Researcher: The target is a CheW-like domain-containing protein, with this sequence: MASETGQPYLKYALFCKETEEEPGGQLVLKDLVDLVRLPPPATESDPGQPVLAEVDLNLVFCIGGASPGPHYLLVAIKAPGIPLEPPPPQQIDWEEGILFQRWIKVFRIPVQREGNHVAAILLDGMPLGEASFLVQFHEDAAPQV

The starting design is a 63-residue minibinder: MKELVEELLGDPIFKEEIEKFLKKVYGDDKEKHERFLRFFKENGEEYALYLLRMIEEFRKDEQ

Modelled complex:
Amino acid sequence: MASETGQPYLKYALFCKETEEEPGGQLVLKDLVDLVRLPPPATESDPGQPVLAEVDLNLVFCIGGASPGPHYLLVAIKAPGIPLEPPPPQQIDWEEGILFQRWIKVFRIPVQREGNHVAAILLDGMPLGEASFLVQFHEDAAPQV
Amino acid sequence: MKELVEELLGDPIFKEEIEKFLKKVYGDDKEKHERFLRFFKENGEEYALYLLRMIEEFRKDEQ
């Protein structure tokens, strides 16, 4: 028997650089990203300064187990040194009989400091899970893109 | 601050909006209503901002 029924859950959540959708609903994820290396900043970061860089990534995630009807989906980017500012949630409709729904969201993720950059995924205000990548500053790193 | 969620859940206006939201999303499923409320009572300090953003969007959708 399934251990927990009637509760929405996060089936997967991944960062990648590209996606390709094929007919029939198959999705190809290209260049999964767990670690981003950037050149060190030219100047030391100070409070109130603009973000040092942005990283363009796709977030691909899949939710299962939501009840039919309306729900409110929110993806919040949590980045070291940047105040949390959640976007407006998206109202989604969950059709009867649908087991899974998948989203591909393109993000420009700000980088102020090294560390774990997180996309938190919430449904109806409650957390389902997260995807993340680590940013490291490395003197020989190529600029992101 | 640390008491933000308790103050919000005690505010009659905010509580009314929560009840409207719960009815729209979970219908009359009392167990899901209670689970929602219990989650925010137990975890609300960490998740208060997300609850507020969700209720703000819900209010706009209700026109």

Where do they meet?

Modeller: The binder's second and third helices lie across target strands carrying Y72, L74, L122, M126 and P127. Target loops add D124, G125 and a proline run from P86 to P89. All structures and changes in binding here are computed, and none is confirmed by experiment.

Researcher: Each trial is compared with the incumbent, the best design so far. What does M54->F do in the binder's third helix?

Modeller: Computed binding stays about level. Methionine touches target Y72 and D124, and the ring also reaches L74, P89, L122 and G125. Binder F21 loses its contacts with target Y72 and D124, however, which may offset the gain.

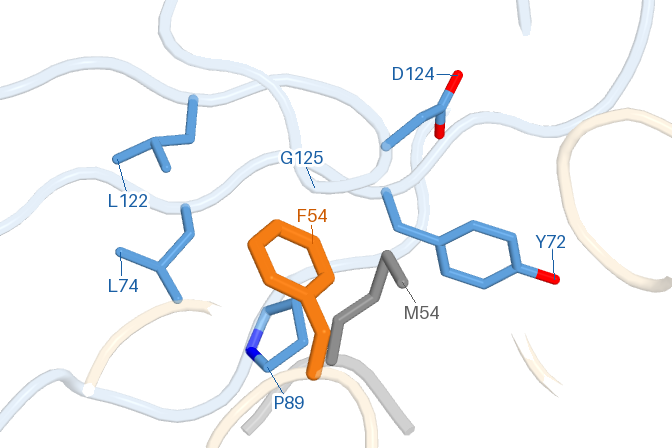
M54->F, with the old side chain gray, the new one orange, and target Y72, L74, P89, L122, D124 and G125 blue. These views use one predicted model apiece and draw its polar contacts as dashes; a bond that most other predictions lack is treated as absent in the text.

Researcher: And R53->P, next door?

Modeller: It ranks far worse. Arginine rests against target P86 and hydrogen-bonds to its backbone, whereas the variant cannot be placed reliably. Proline lacks a backbone NH and probably disrupts the helix here.

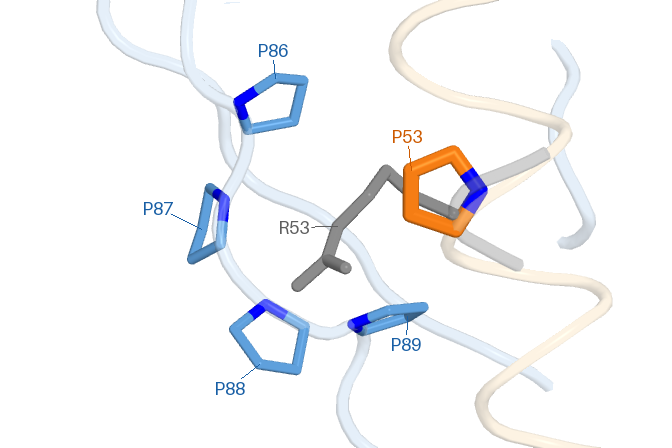
R53->P laid onto the earlier design's pose, beside target P86 to P89.

Researcher: What about E57->H, a turn further along?

Modeller: Computed binding falls sharply. Histidine keeps glutamate's contacts with target Y72 and P89 and adds a hydrogen bond to the P89 backbone. Meanwhile binder D61 loses its hydrogen bond to target Y72, which may account for part of the fall.

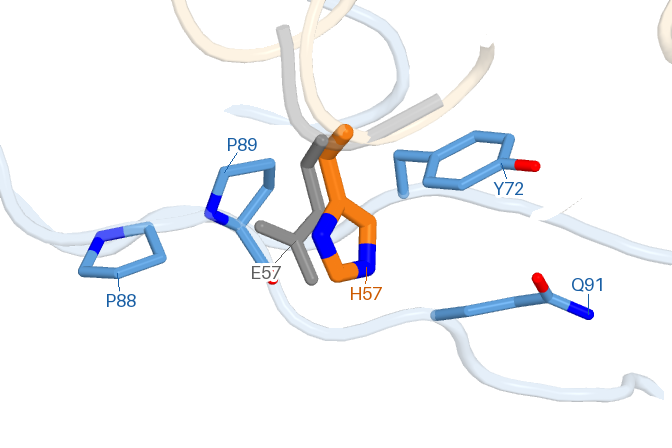
E57->H among target Y72, P88, P89 and Q91.

Researcher: How does F39->S fare, earlier in that helix?

Modeller: It is a much poorer predicted binder. Phenylalanine lies against target M126 and P127, and with serine no dependable binding arrangement emerges. A small polar group presumably cannot cover that nonpolar patch.

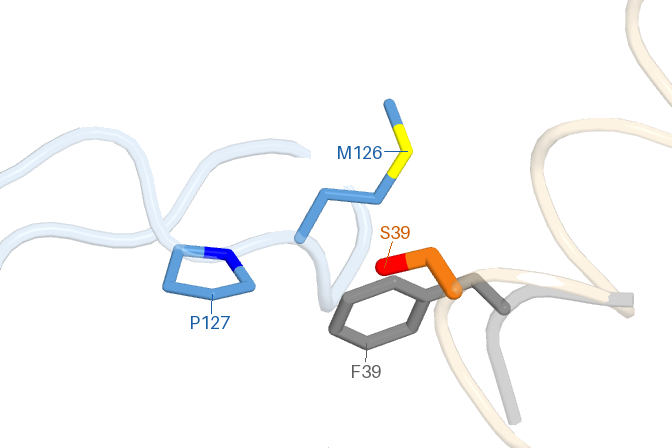
F39->S beside target M126 and P127.

Researcher: What happens with R53->A?

Modeller: The edit is predicted to be tolerated, though it is not kept. Alanine gives up arginine's hold on target P86 and touches P89, while binder K24 gains a hydrogen bond to target Y72. Arginine thus seems dispensable, suggesting that proline's problem lies in the backbone.

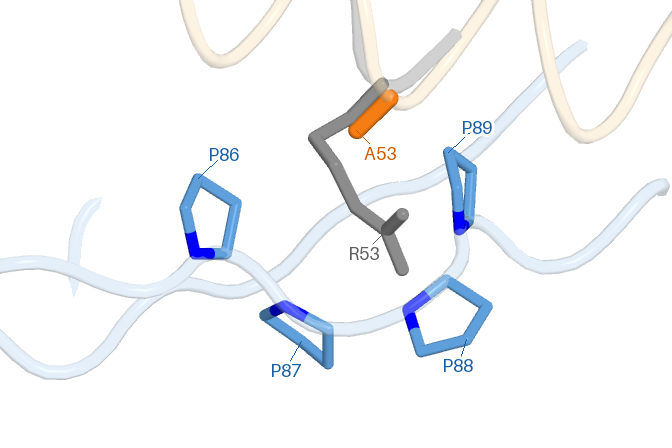
R53->A alongside target P86 to P89.

Researcher: And F39->V/Y47->G together?

Modeller: The pair is predicted to destabilize the complex greatly, leaving its geometry uncertain. Both original rings touch target P127, with binder F39 also meeting target M126 and binder Y47 meeting target L122. Lost nonpolar surface and glycine's flexibility could both contribute.

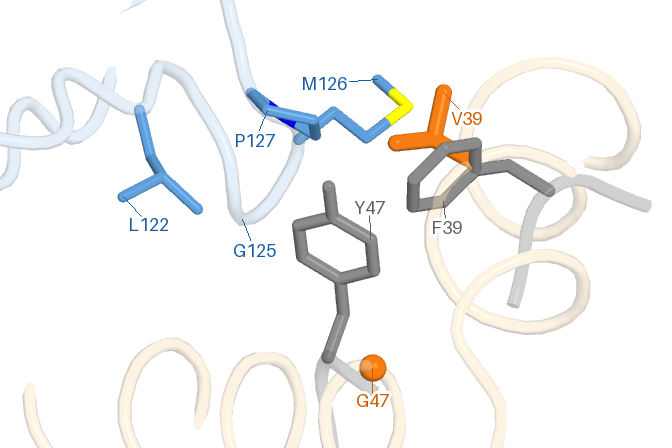
F39->V/Y47->G laid onto the earlier design's pose, with target L122, G125, M126 and P127.

Researcher: What does a larger ring do, with F39->W?

Modeller: It ranks far worse, with no trustworthy placement on the target. Tryptophan may be too bulky for the space phenylalanine occupies against target M126 and P127.

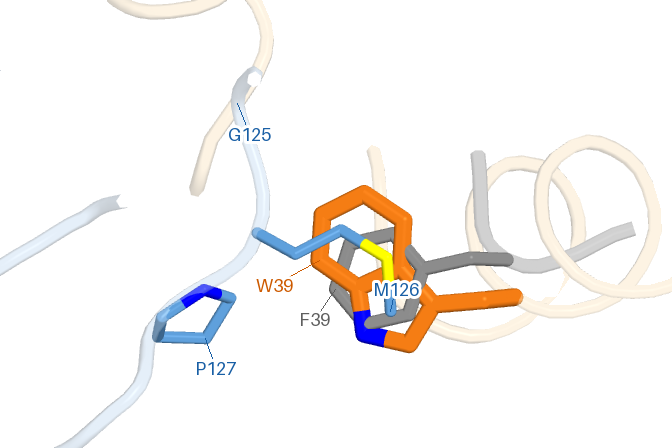
F39->W near target G125, M126 and P127.

Researcher: How about E57->Q?

Modeller: Computed binding goes up, and this becomes the incumbent. Glutamine touches target Y72 and P89 just as glutamate does, and binder Y50 loses contact with target L84, so contacts do not explain the gain. Perhaps a neutral side chain of the same shape is cheaper to shield from water, while histidine's ring fits less well.

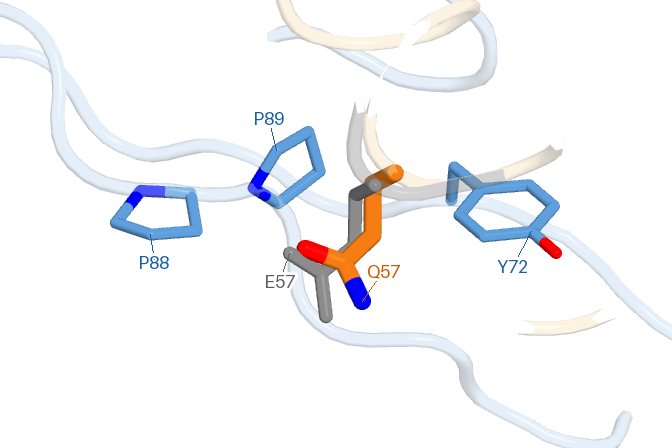
E57->Q beside target Y72, P88 and P89.

Researcher: What does F40->H/M54->F do on that background?

Modeller: It gives a better predicted binder, and both edits join Q57 in the incumbent. At binder position 40, contact with target G125 and M126 gives way to a hydrogen bond to the G125 backbone. Binder F54 again extends beyond target Y72 and D124 to L74, P89, L122 and G125, this time with binder F21 keeping its contacts. M54->F alone makes little difference in the starting design, but the background has changed, so neither edit can take sole credit.

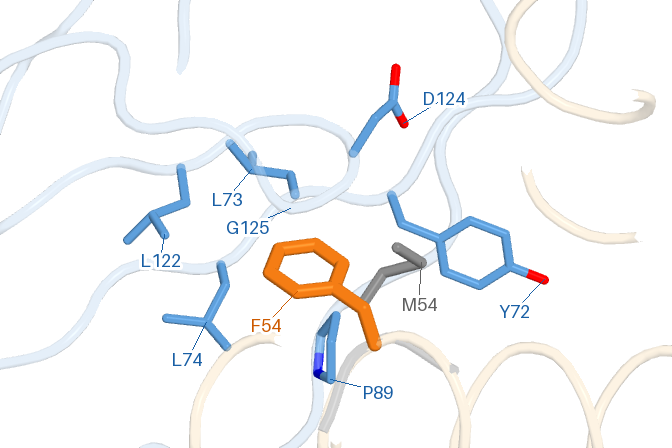
M54->F amid target Y72, L73, L74, P89, L122, D124 and G125.

Researcher: And F39->L?

Modeller: It is predicted to be very damaging. Leucine still meets target M126 and P127, but binder Y47 loses target L122, and binder K32 and R35 no longer lean on target Q7. Gains elsewhere, including a salt bridge from binder E46 to target K78, do not compensate. The flat ring may help seat this whole stretch of helix.

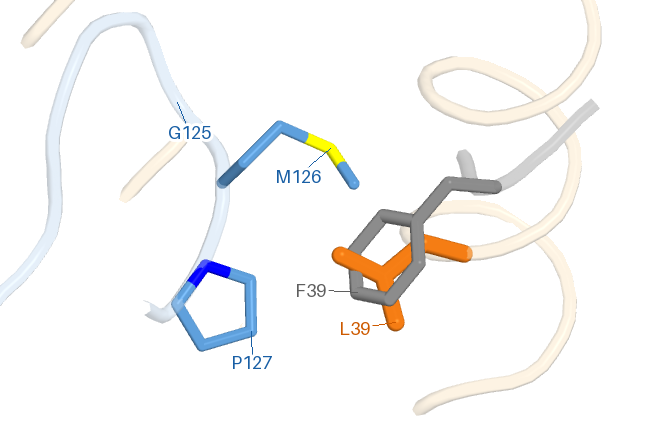
F39->L next to target G125, M126 and P127.

Researcher: What about F21->R/Q57->F, spanning the second and third helices?

Modeller: Computed binding drops steeply, and the binder has no well-defined position. In the incumbent, F21 touches target Y72 and D124, and Q57 touches target Y72 and P89. Burying a charge or crowding that tyrosine could be responsible, but the effects cannot be separated.

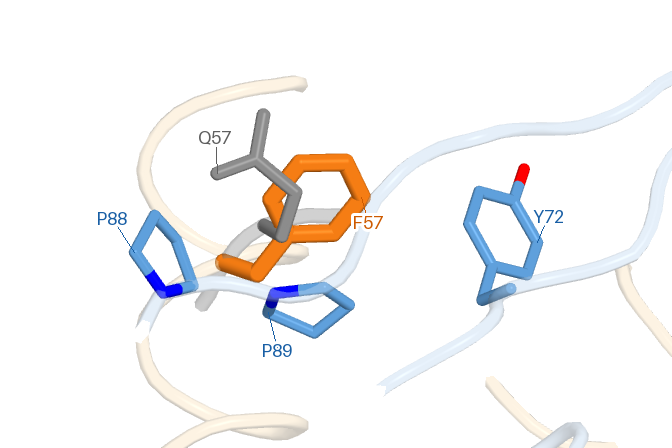
Q57->F with target Y72, P88 and P89.

Researcher: And F21->Y/V25->A, both in the second helix?

Modeller: That design ranks far worse. Tyrosine keeps the ring's contacts and adds a hydrogen bond to the backbone of target D124. Alanine loses valine's contacts with target Y72 and D124, and binder K24 leaves target P70. The lost packing may outweigh the new bond, though neither edit is tested alone.

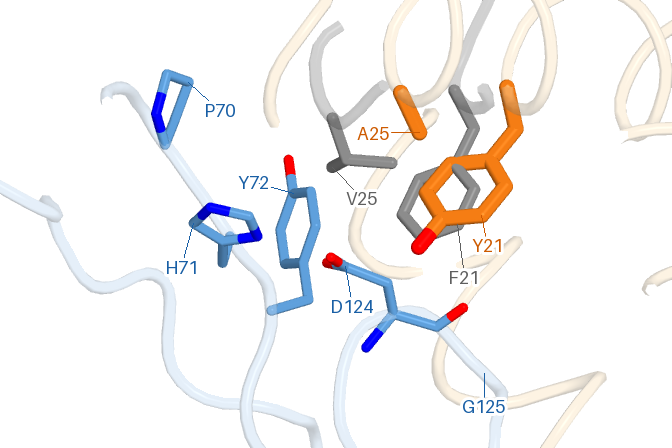
F21->Y/V25->A facing target P70, H71, Y72, D124 and G125.

Researcher: What comes of adding a hydroxyl, with F39->Y?

Modeller: Computed binding goes down, though less than with the other replacements there. The ring still covers target M126 and P127, while binder K32 loses target Q7 and binder E46 pairs with target K78. The hydroxyl may be poorly accommodated beside this nonpolar patch.

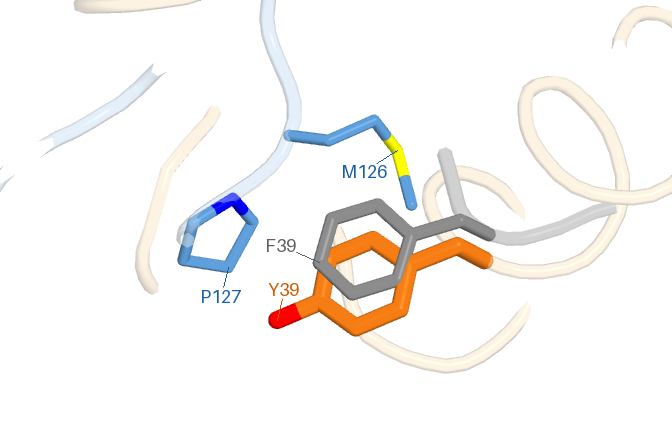
F39->Y beside target M126 and P127.

Researcher: How does Y47->L compare?

Modeller: It is a poorer predicted binder. Tyrosine spans target L122 and P127, but leucine reaches only P127. The shorter reach probably costs more than binder Y50 recovers by touching target L84.

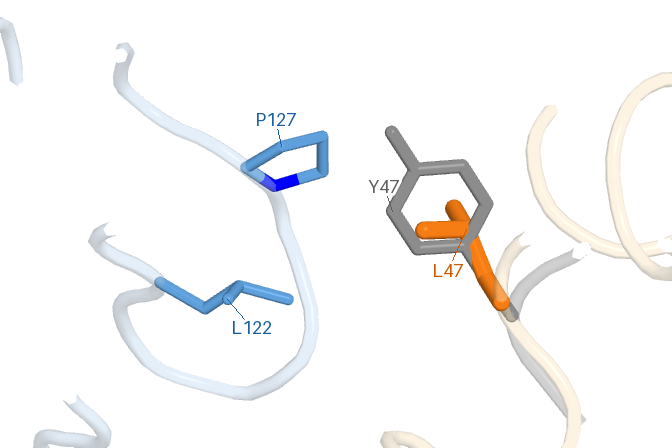
Y47->L near target L122 and P127.

Researcher: And R35->I/F58->I, toward opposite ends of the third helix?

Modeller: Together they are predicted to destabilize the complex severely. Binder position 35 loses target Q7, and position 58 now only grazes target Y72. Binder F21 also loses that tyrosine, although binder K24 gains it. Loosening at either end could explain the result.

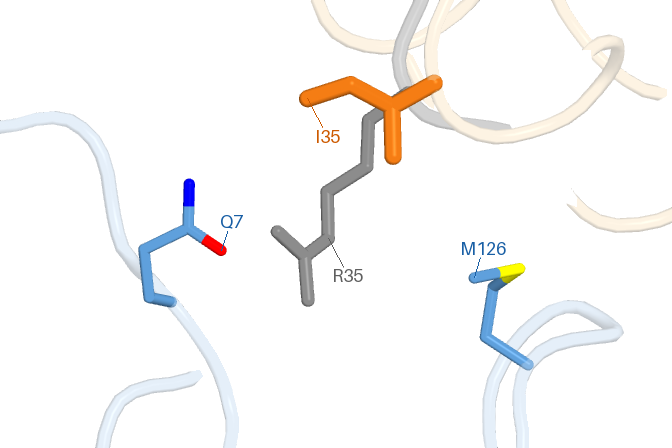
R35->I with target Q7 and M126.

Researcher: What does F54->W/Q57->M give?

Modeller: It ranks far worse, and no reliable complex emerges. Binder F54 and Q57 both sit against target Y72 and P89. Tryptophan might overfill that space, but methionine's share is unknown.

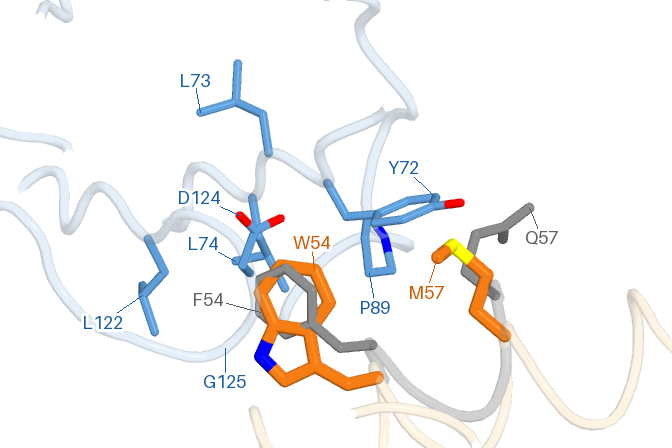
F54->W/Q57->M among target Y72, L73, L74, P89, L122, D124 and G125.

Researcher: What about H40->Y/L49->P?

Modeller: Computed binding is essentially unchanged, so the incumbent stays. Tyrosine preserves histidine's hydrogen bond to the target G125 backbone and also rests against that residue. Proline meets target P86, which leucine only brushes in the incumbent. Its cost to a helix may depend on position, or the two edits may offset each other.

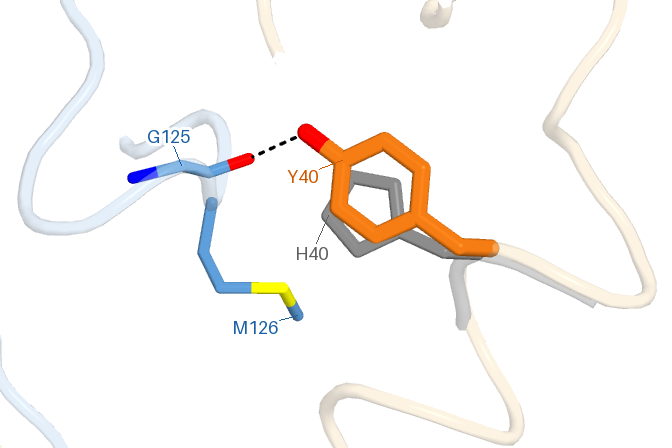
H40->Y beside target G125 and M126.

Researcher: And V25->F?

Modeller: It ranks about the same and is not carried forward. The ring keeps valine's contacts with target Y72 and D124 and adds P70 and H71. Among other shifts, binder K24 loses target P70 and binder K32 and R35 lose target Q7, so gains and losses may cancel.

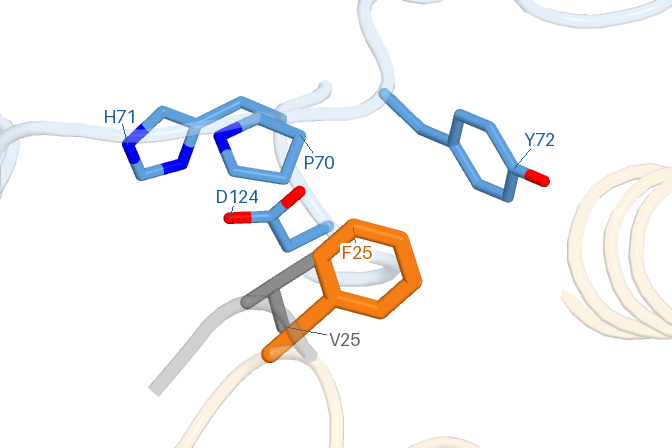
V25->F alongside target P70, H71, Y72 and D124.

Researcher: Which design comes out best overall?

Modeller: The one carrying F40->H/M54->F/E57->Q. It ranks far better than the start, and its interface is predicted with confidence. Its sequence is: MKELVEELLGDPIFKEEIEKFLKKVYGDDKEKHERFLRFHKENGEEYALYLLRFIEQFRKDEQ

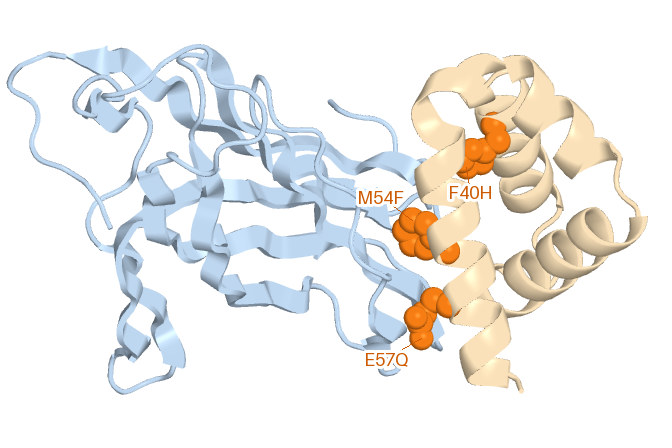
The whole final complex, with the target pale blue, the binder pale orange and the side chains from F40->H/M54->F/E57->Q as orange spheres.

Researcher: So what does this target want from a binder?

Modeller: The predictions favor aromatic cover over two neighbouring areas. On target M126 and P127, binder F39 outranks every replacement tried, and binder Y47 bridges to target L122 where leucine falls short. Around target Y72 sit binder F21, V25, F54 and F58, with binder Y50 and F54 also covering target L74 and L122.

Among polar groups, they favor neutral glutamine at binder position 57 over glutamate or histidine. Alongside F54, they also favor a residue at binder position 40 that can hydrogen-bond to the target G125 backbone.

The binder is predicted to tolerate alanine at 53 or phenylalanine at 25. The predictions argue against proline at 53, replacing F39, shortening Y47, and paired edits that thin out or crowd the side chains around target Y72.